Variants of an antibody Fv designed against an HPr-rel-A system PqqD family protein

The target is an HPr-rel-A system PqqD family protein from Bacteroidota, or possibly one domain of it: MKITEDIKISDNGFVFNSRTGDSFNLNPFALELMKNIEAEKSFDQIKTEVMEKYDIDDLSFEKDFYEFCALLKHHQIVLQDNPLDFK

The starting binder is an antibody Fv with heavy and light variable domains: VH: QVQLVQSGAEVKKPGSSVKVSCKASGYTFTDYVMNWVRQAPGQGLEYLGIIDPEGGGPNYNEKFKGRVTITADKSTSTAYMELSSLRSEDTAVYYCARGSLSREFADIAFDVWGQGTMVTVSS VL: DVVMTQSPLSLPVTLGQPASISCRSSQSLDTLYLVGLLYWFQQRPGQSPRRLIYQVSNRSSGVPDRFSGSGSGTDFTLKISRVEAEDVGVYYCMQNFRNTVTFGQGTKLEIK

A model of the two together, with the target as the first chain:
Amino acid sequence: MKITEDIKISDNGFVFNSRTGDSFNLNPFALELMKNIEAEKSFDQIKTEVMEKYDIDDLSFEKDFYEFCALLKHHQIVLQDNPLDFK
Amino acid sequence: QVQLVQSGAEVKKPGSSVKVSCKASGYTFTDYVMNWVRQAPGQGLEYLGIIDPEGGGPNYNEKFKGRVTITADKSTSTAYMELSSLRSEDTAVYYCARGSLSREFADIAFDVWGQGTMVTVSS
Amino acid sequence: DVVMTQSPLSLPVTLGQPASISCRSSQSLDTLYLVGLLYWFQQRPGQSPRRLIYQVSNRSSGVPDRFSGSGSGTDFTLKISRVEAEDVGVYYCMQNFRNTVTFGQGTKLEIK
């Protein structure tokens, strides 16, 4: 899953898509996920880092991550991809 | 000082076009988006569209798509808004307003506004 | 489009008294991952608009601390703790989410 080149992400969590004109602000959890995706980390790397930092179990993280990726696809921020197939 | 200085007032006939300029100074033009907003006499604010001078292109409020053209000239730090097929209801003050895209803090909401350009459309 | 509805549309206030302006969005501005992008602008008579509050509750530079913003979801509020003569004007809320920018109708604040 790759973030398209028209996306700008700032440290305050603001996201702007210059192709669609969409903008929104990520909460701290979503910003951390977005930064890891932008850095092209594997699903397992992202899961390990998030579970060390937040009190969340495996199934809850996987559900949240899938929902977040679906949000990104809906807003045309990423190419269509299945994050669980990163392996 | 950060300033947005717009072109002067215009009087236009229905069916014609108007092009309003917005010259930026006191900041790095390409670090900010430029928005356009209008206000009909005695009415509220209405969004027209946005441009990122470094980005893929302008984006428009659907209501004006097909009639509005927003451009930016990086060499003169100037943004432009052109509205075609003018009608009497297009009589308004037209504003440019910037928004930050810096890495440390970004927000497209209108932190600095131009002085406004009155466009009057009458037969 | 997200419709922003302000209340009241006309707000006469006695000098030194508090004022409160409500803004309601037709859709929630908050989701599990997103934080609402709600803003407040002031337009004094004969002037360009000026940003007061960005991202729900943050005051813009040079805005007095008697102005505060709050809210979430669909319901947002601008408060002025003690109205001063310079506060006369029209106040607009604005959302910056879901494709495009939309403004509320405006609230005209007057000293009675």
């Amino acid at each position: 899953m790759k973030i398209t080149e028209d996306i700008k992400i700032s440290d305050n969590g603001f996201v702007f898509n210059s192709r669609t004109g969409d903008s929104f602000n990520l909460n701290p959890f979503a910003l951390e996920l977005m930064k890891n995706i932008e850095a092209e980390k594997s699903f397992d790397q992202i899961k390990t880092e998030v579970m060390e930092k937040y009190d969340i179990d495996d199934l809850s993280f996987e559900k949240d991550f899938y929902e977040f990726c679906a949000l990104l696809k809906h807003h045309q921020i990423v190419l269509q991809d299945n994050p669980l197939d990163f392996k | 000082q950060v300033q947005l200085v717009q072109s002067g007032a215009e009087v236009k006939k229905p069916g014609s076009s108007v092009k309003v300029s917005c010259k930026a100074s006191g900041y790095t033009f390409t670090d900010y988006v430029m928005n356009w907003v209008r206000q009909a006499p005695g009415q509220g604010l209405e969004y027209l569209g946005i441009i990122d001078p470094e980005g893929g292109g302008p984006n428009y409020n659907e209501k004006f798509k097909g009639r509005v053209t927003i451009t930016a000239d990086k060499s003169t730090s100037t943004a432009y808004m052109e509205l075609s097929s003018l009608r009497s209801e297009d009589t308004a003050v037209y504003y440019c307003a910037r928004g930050s895209l810096s890495r440390e803090f970004a927000d497209i909401a209108f932190d600095v506004w131009g002085q406004g350009t009155m466009v009057t459309v009458s037969s | 489009d997200v419709v922003m509805t302000q209340s009241p549309l006309s707000l006469p206030v006695t000098l030194g008294q508090p004022a409160s302006i409500s803004c309601r969005s037709s859709q929630s501005l908050d989701t599990l991952y997103l934080v609402g992008l709600l803003y407040w602008f002031q337009q004094r008579p004969g002037q360009s608009p000026r940003r007061l509050i960005y991202q729900v509750s943050n005051r813009s530079s040079g805005v007095p601390d008697r102005f505060s913003g709050s809210g979430s979801g669909t319901d947002f509020t601008l408060k002025i703790s003690r109205v001063e003569a310079e506060d006369v004007g029209v106040y607009y809320c604005m959302q910056n989410f879901r494709n495009t920018v939309t403004f509320g109708q405006g609230t005209k604040l007057e000293i009675k």

The site spans the target's strands and loops from Lys8 to Asn27, including Phe14, Phe16 and Phe24, and a helical surface that includes Phe29, Ala30, Asp64, Glu67, Phe68, Leu71 and His75. Binder residues are labelled heavy or light, and numbering is sequential along each chain rather than by an antibody scheme. All structures and effects on binding are computed predictions, not measurements. Each mutant is made from and compared with the running best, initially the starting design, and is carried forward only where stated.

Aspartate in place of light Tyr33 has a negative predicted effect. The tyrosine, in CDR-L1, lies against target Phe29, Ala30, Glu67, Phe68 and Leu71 and hydrogen-bonds to the backbones of Asn27 and Asp64. The mutant cannot be placed reliably on the target, but a short acid is probably a poor match for a hydrophobic patch edged with acidic residues.

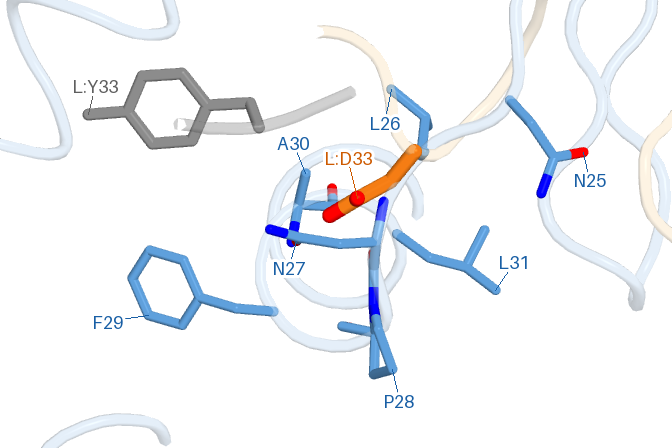
Aspartate (orange) in place of light Tyr33 (gray) is overlaid on the earlier pose, with target residues including Asn27, Phe29 and Ala30 in blue. Throughout, dashed lines are the polar contacts of just the one model drawn; a bond that most other predictions lack is treated as absent in the text.

With tyrosine in place of light Leu34, the predicted effect is neutral. The ring keeps this CDR-L1 residue's contacts with target Phe24 and Leu71 and adds Leu26, while light Tyr33 loses touch with target Phe29. The gain and loss may offset each other.

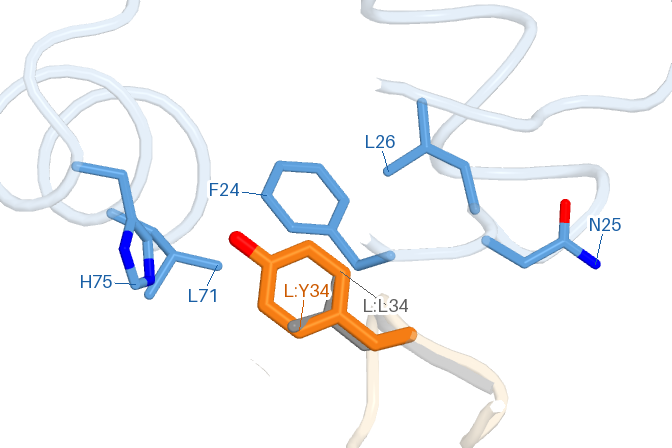
Tyrosine in place of light Leu34 is shown with target Phe24, Leu26 and Leu71.

Threonine in place of heavy Asp52, in CDR-H2, also leaves predicted binding about the same. A salt bridge to target Lys8 gives way to packing against Ser18, which also gains a hydrogen bond with the backbone of heavy Gly56. The salt bridge appears replaceable.

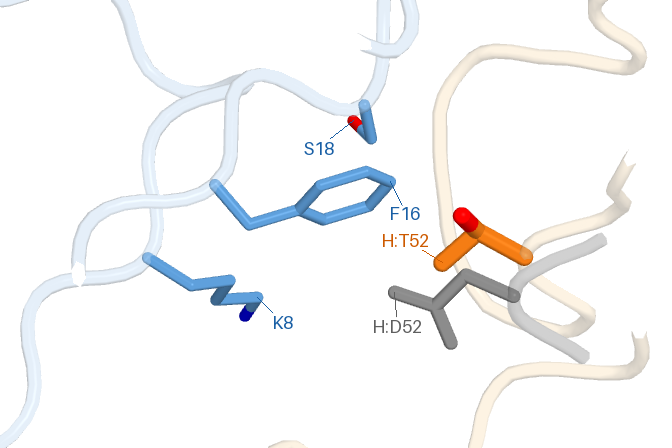
Threonine in place of heavy Asp52 is shown with target Lys8, Phe16 and Ser18.

For phenylalanine in place of light Asn96, the predicted effect is positive, and the mutant becomes the running best. The asparagine, in CDR-L3, only hydrogen-bonds to target Ser23, whereas the ring rests against Phe14, Ser23, Phe24 and Asn25. Heavy Asp52 and Leu101 gain contacts too, although light Tyr33, Leu37 and Asn99 lose some. Covering the aromatic face of the target's strands is plausibly worth more than the polar contact it replaces.

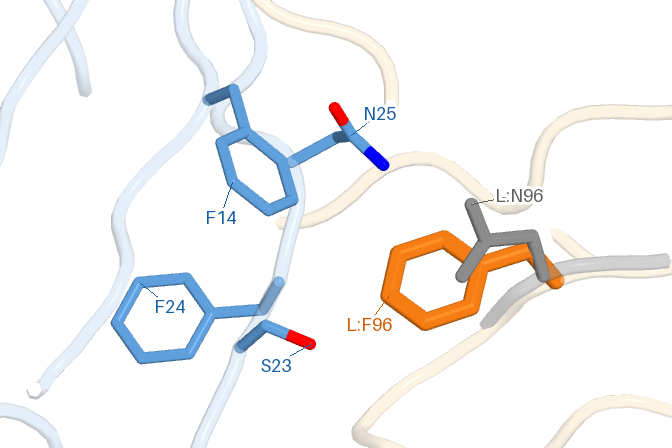
Phenylalanine in place of light Asn96 is shown with target Phe14, Ser23, Phe24 and Asn25, with the old binder overlaid on the new pose.

Serine in place of light Asn99 is neutral in its predicted effect. The asparagine, also in CDR-L3, touches and hydrogen-bonds to target Asp22, and bonds to the backbone of Ser23 through both its main chain and its side chain. Serine keeps only the bonds to Ser23, suggesting that the Asp22 contacts add little.

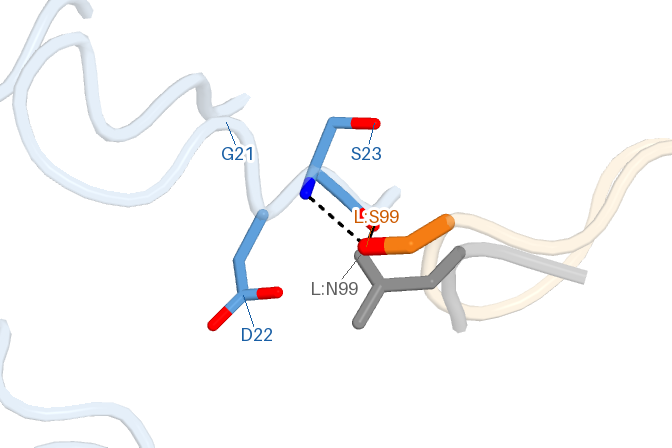
Serine in place of light Asn99 is shown with target Gly21, Asp22 and Ser23.

Lysine in place of heavy Arg103, together with glutamate in place of heavy Ala106, has a strongly negative predicted effect. Both sit in CDR-H3, where the arginine forms salt bridges with target Asp11 and Glu38, and the alanine lies against Phe14 with its backbone bonded to Asn12. The mutant yields no dependable model of the complex, and this pair alone cannot show which substitution is responsible.

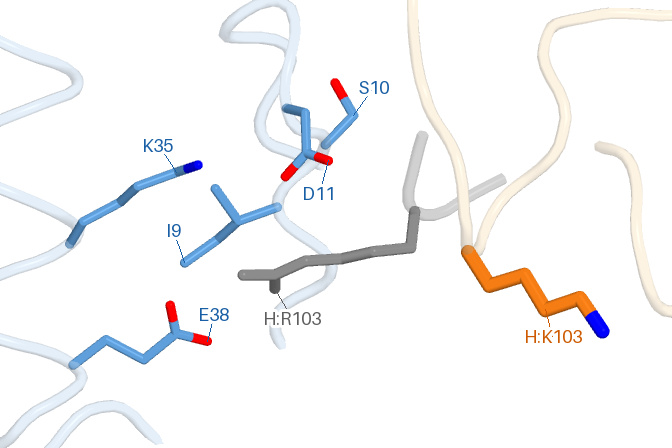
Lysine in place of heavy Arg103 is overlaid on the earlier pose near target Ile9, Asp11 and Glu38.

The predicted effect of histidine in place of light Asn99 is negative. Histidine touches target Gly21 and still hydrogen-bonds to Asp22, but loses the bonds to the Ser23 backbone. Since serine keeps those bonds and is tolerated, they are probably what matters at this position.

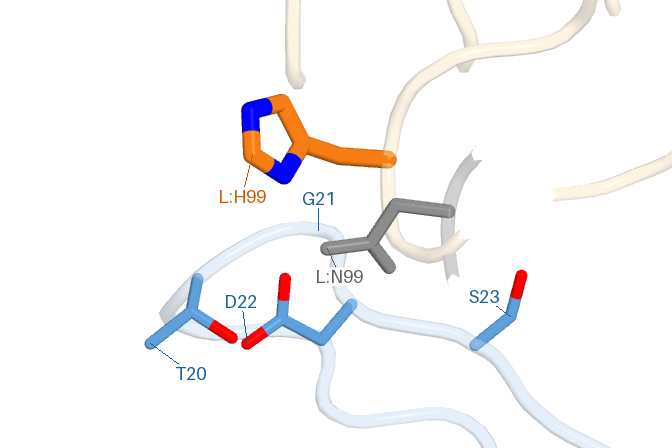
Histidine in place of light Asn99 is shown with target Gly21, Asp22 and Ser23.

When glutamate in place of heavy Ala106 is combined with proline in place of light Val35, the predicted effect is strongly negative. The valine, in CDR-L1, pairs backbone to backbone with target Asn25 and lies against Asn25 and Asn27. Proline lacks an amide hydrogen and could disturb that pairing, while glutamate could crowd target Asn12 and Phe14. The mutant's placement is too uncertain to confirm either idea.

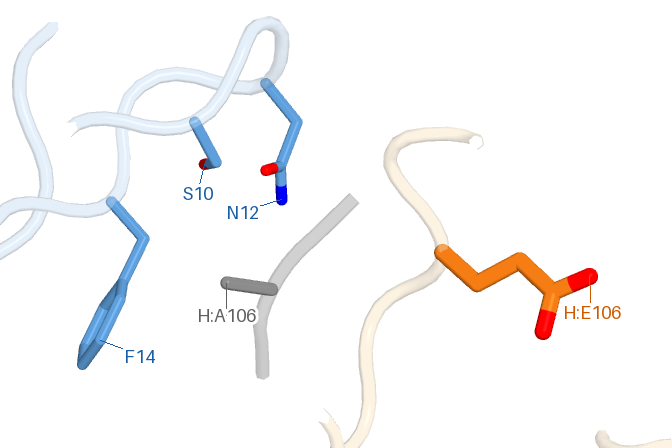
Glutamate in place of heavy Ala106 is overlaid on the earlier pose near target Ser10, Asn12 and Phe14.

Phenylalanine in place of light Tyr33 has a positive predicted effect and joins light Phe96 in the running best. Removing the hydroxyl sacrifices hydrogen bonds to target Asp64 and Glu67, but the backbone bond to Asn27 survives. The ring now reaches Phe29 and Leu71 as well as Ala30, Asp64, Glu67 and Phe68. A wholly nonpolar ring seems to settle more fully against these helices.

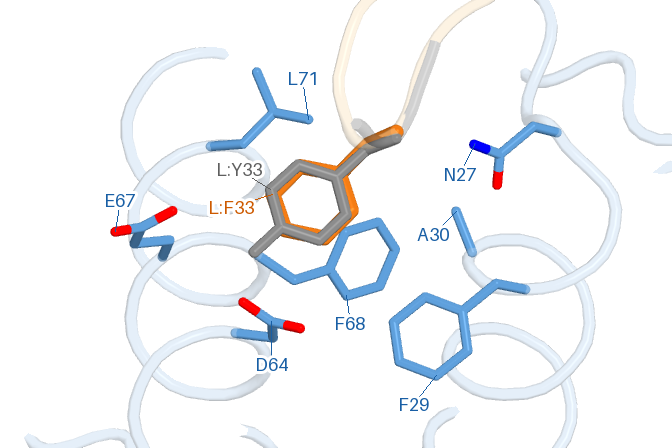
Phenylalanine in place of light Tyr33 is shown with target Phe29, Ala30, Asp64, Glu67, Phe68 and Leu71.

On its own, glutamate in place of heavy Ala106 gives a strongly negative predicted effect. It only grazes target Asn12, losing alanine's backbone bond there and its contact with Phe14. The heavy chain's salt bridges from Glu54 to target Lys8 and from Arg103 to target Asp11 also disappear. This substitution could therefore account for both earlier double mutants that contain it, though its partners are not thereby shown to be harmless.

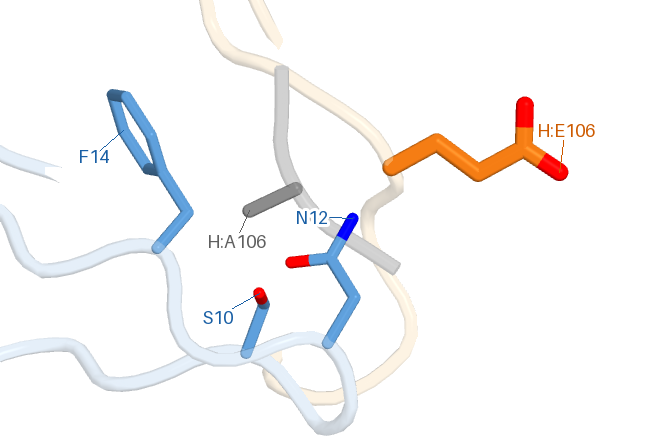
Glutamate in place of heavy Ala106 is shown with target Ser10, Asn12 and Phe14.

Valine in place of heavy Gly57 has no appreciable predicted effect. The glycine's backbone bonds to target Ser18 and Gly21 are exchanged for packing against Arg19 and Thr20. CDR-H2 apparently has more than one way to meet this target loop.

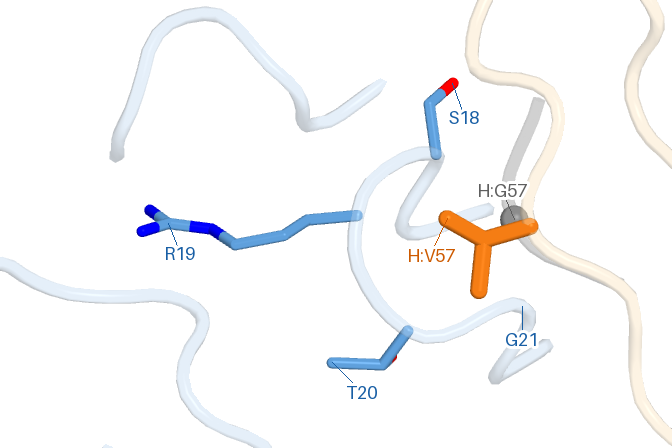
Valine in place of heavy Gly57 is shown with target Ser18, Arg19, Thr20 and Gly21.

A mutant with tyrosine in place of heavy Phe105 and arginine in place of light Leu37 shows a negative predicted effect. The CDR-H3 ring still touches target Asn12, and the CDR-L1 arginine keeps leucine's contact with Asn25 while adding hydrogen bonds to Ser23. Elsewhere, heavy Glu54 and Arg103 lose their salt bridges to target Lys8 and Asp11. Burying a charge near the aromatic strands may cost more than the new bonds return, but neither substitution is tested alone.

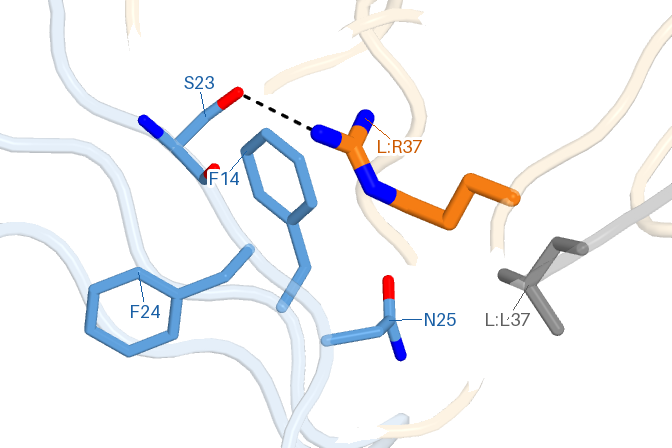
Arginine in place of light Leu37 is shown with target Phe14, Ser23, Phe24 and Asn25.

With lysine in place of heavy Ala106, the predicted effect is strongly negative. The contacts with target Asn12 and Phe14 vanish with nothing lasting to replace them, and heavy Gly57 and Arg103 lose backbone bonds to target Gly21 and Asp11. Because long side chains of either charge fare badly, the likely cause is lack of room, perhaps compounded by placing a charge against target Phe14.

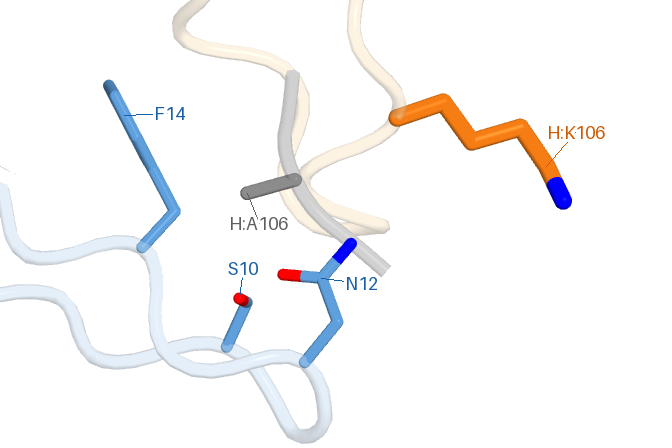
Lysine in place of heavy Ala106 is shown with target Ser10, Asn12 and Phe14.

Histidines in place of heavy Pro58 and heavy Arg103 have a neutral predicted effect together. Heavy position 58, in CDR-H2, stays at the fringe of the interface. Heavy His103 gives up the salt bridges to target Asp11 and Glu38 but keeps the backbone pairing with Asp11, so arginine's charge appears dispensable.

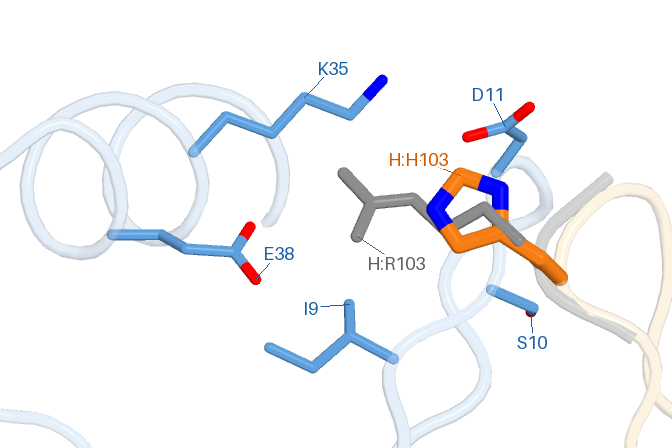
Histidine in place of heavy Arg103 is shown with target Asp11 and Glu38.

For lysine in place of light Leu32 with aspartate in place of light Arg98, the predicted effect is positive, and both enter the running best. The CDR-L1 lysine retains the backbone bond to target Asn27 and adds salt bridges with Asp64 and Glu67, despite the like charge of target Lys63 nearby. The CDR-L3 aspartate hydrogen-bonds to target His75 as arginine does, without the accompanying packing. The new salt bridges are a plausible explanation, but the gain can be assigned only to the pair.

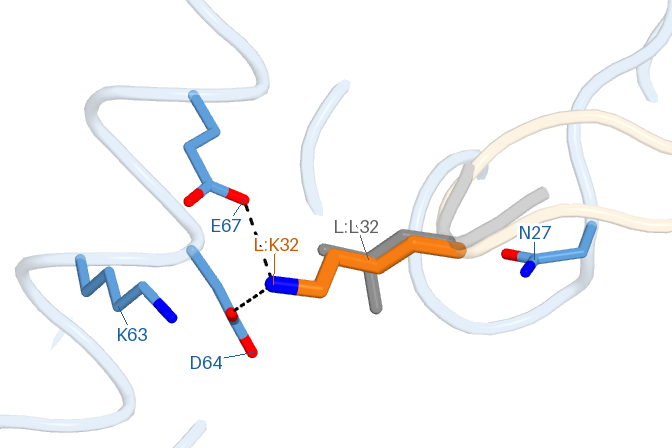
Lysine in place of light Leu32 is shown with target Asn27, Lys63, Asp64 and Glu67.

Tyrosine in place of heavy Asp52 and glycine in place of heavy Glu54 together leave predicted binding essentially unchanged. Both CDR-H2 salt bridges to target Lys8 are lost, as are hydrogen bonds to Ser18. The glycine makes no stable contact, but the tyrosine lies against target Lys8 and Phe16, which may compensate.

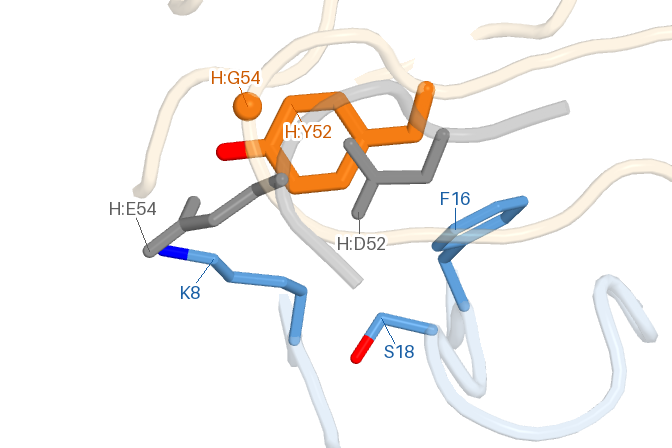
Tyrosine in place of heavy Asp52 and glycine in place of heavy Glu54 are shown with target Lys8, Phe16 and Ser18.

Tyrosine in place of light Phe33, paired with valine in place of light Asn99, has a negative predicted effect. The restored hydroxyl bonds to target Asp64 and Glu67, but the ring loses Leu71. Valine keeps the main-chain pairing with target Ser23 but cannot offer a side-chain hydrogen bond. Both losses fit the earlier results at these positions, and either may contribute.

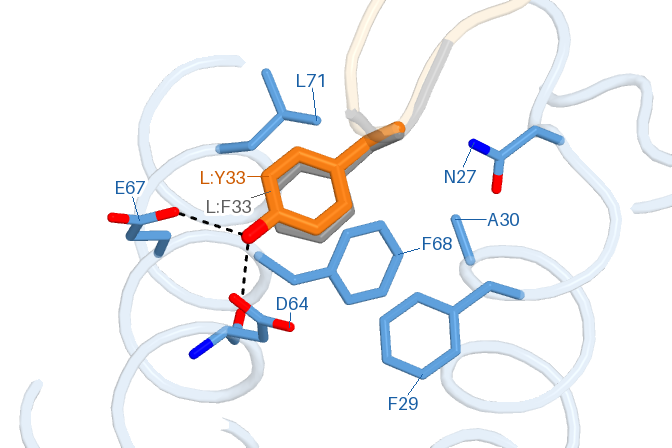
Tyrosine in place of light Phe33 is shown with target Phe29, Asp64, Glu67, Phe68 and Leu71.

The predicted effect of arginine in place of heavy Glu54 is neutral. A salt bridge with target Lys8 becomes a close approach of like charges, and the arginine hydrogen-bonds to target Ser18 while heavy Gly55 ceases to. Tolerance of this reversal suggests that charge pairing with Lys8 contributes little.

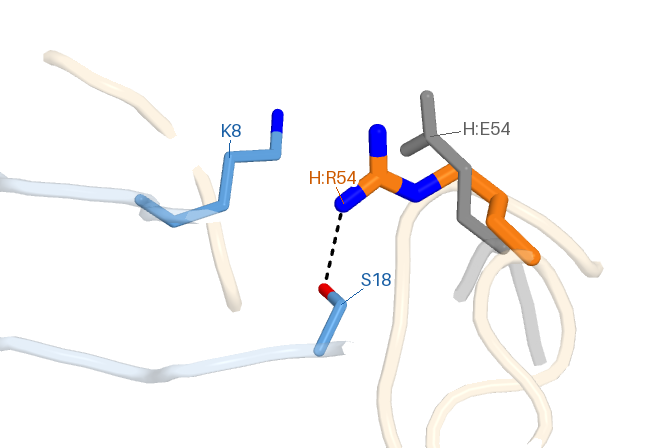
Arginine in place of heavy Glu54 is shown with target Lys8 and Ser18.

The best design overall carries light Lys32, Phe33, Phe96 and Asp98 with an unchanged heavy chain. Its predicted binding is far better than that of the start, and its interface is modelled with confidence. Its sequence is: VH: QVQLVQSGAEVKKPGSSVKVSCKASGYTFTDYVMNWVRQAPGQGLEYLGIIDPEGGGPNYNEKFKGRVTITADKSTSTAYMELSSLRSEDTAVYYCARGSLSREFADIAFDVWGQGTMVTVSS VL: DVVMTQSPLSLPVTLGQPASISCRSSQSLDTKFLVGLLYWFQQRPGQSPRRLIYQVSNRSSGVPDRFSGSGSGTDFTLKISRVEAEDVGVYYCMQFFDNTVTFGQGTKLEIK

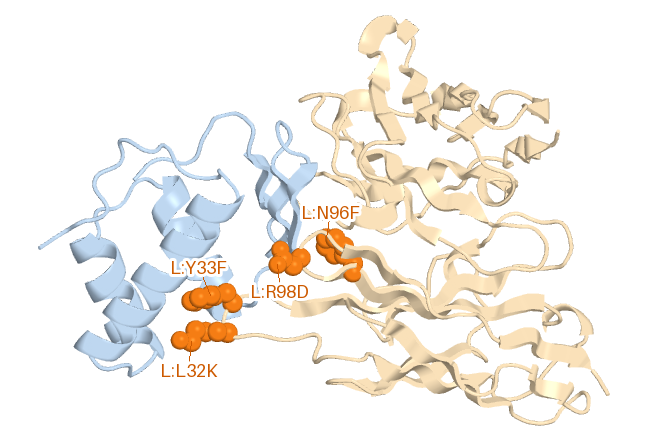
The whole final complex is shown with the target in pale blue, the binder in pale orange and the side chains that differ from the start as orange spheres.

Against this target, the predictions favor nonpolar aromatic rings at light position 33, on the helical patch around target Phe68 and Leu71, and at light position 96, over target Phe14 and Phe24. They favor a small residue, alanine, at heavy position 106 beside target Asn12 and Phe14, and asparagine or serine at light position 99 to bond with the backbone of target Ser23. Light Lys32, facing target Asp64 and Glu67, is favored in combination with light Asp98. The CDR-H2 positions tested are permissive, and the heavy chain's salt bridges appear replaceable. The predictions weigh most heavily against long charged side chains at heavy position 106, and also against aspartate at light position 33, histidine at light position 99, and the combination of heavy Tyr105 with light Arg37.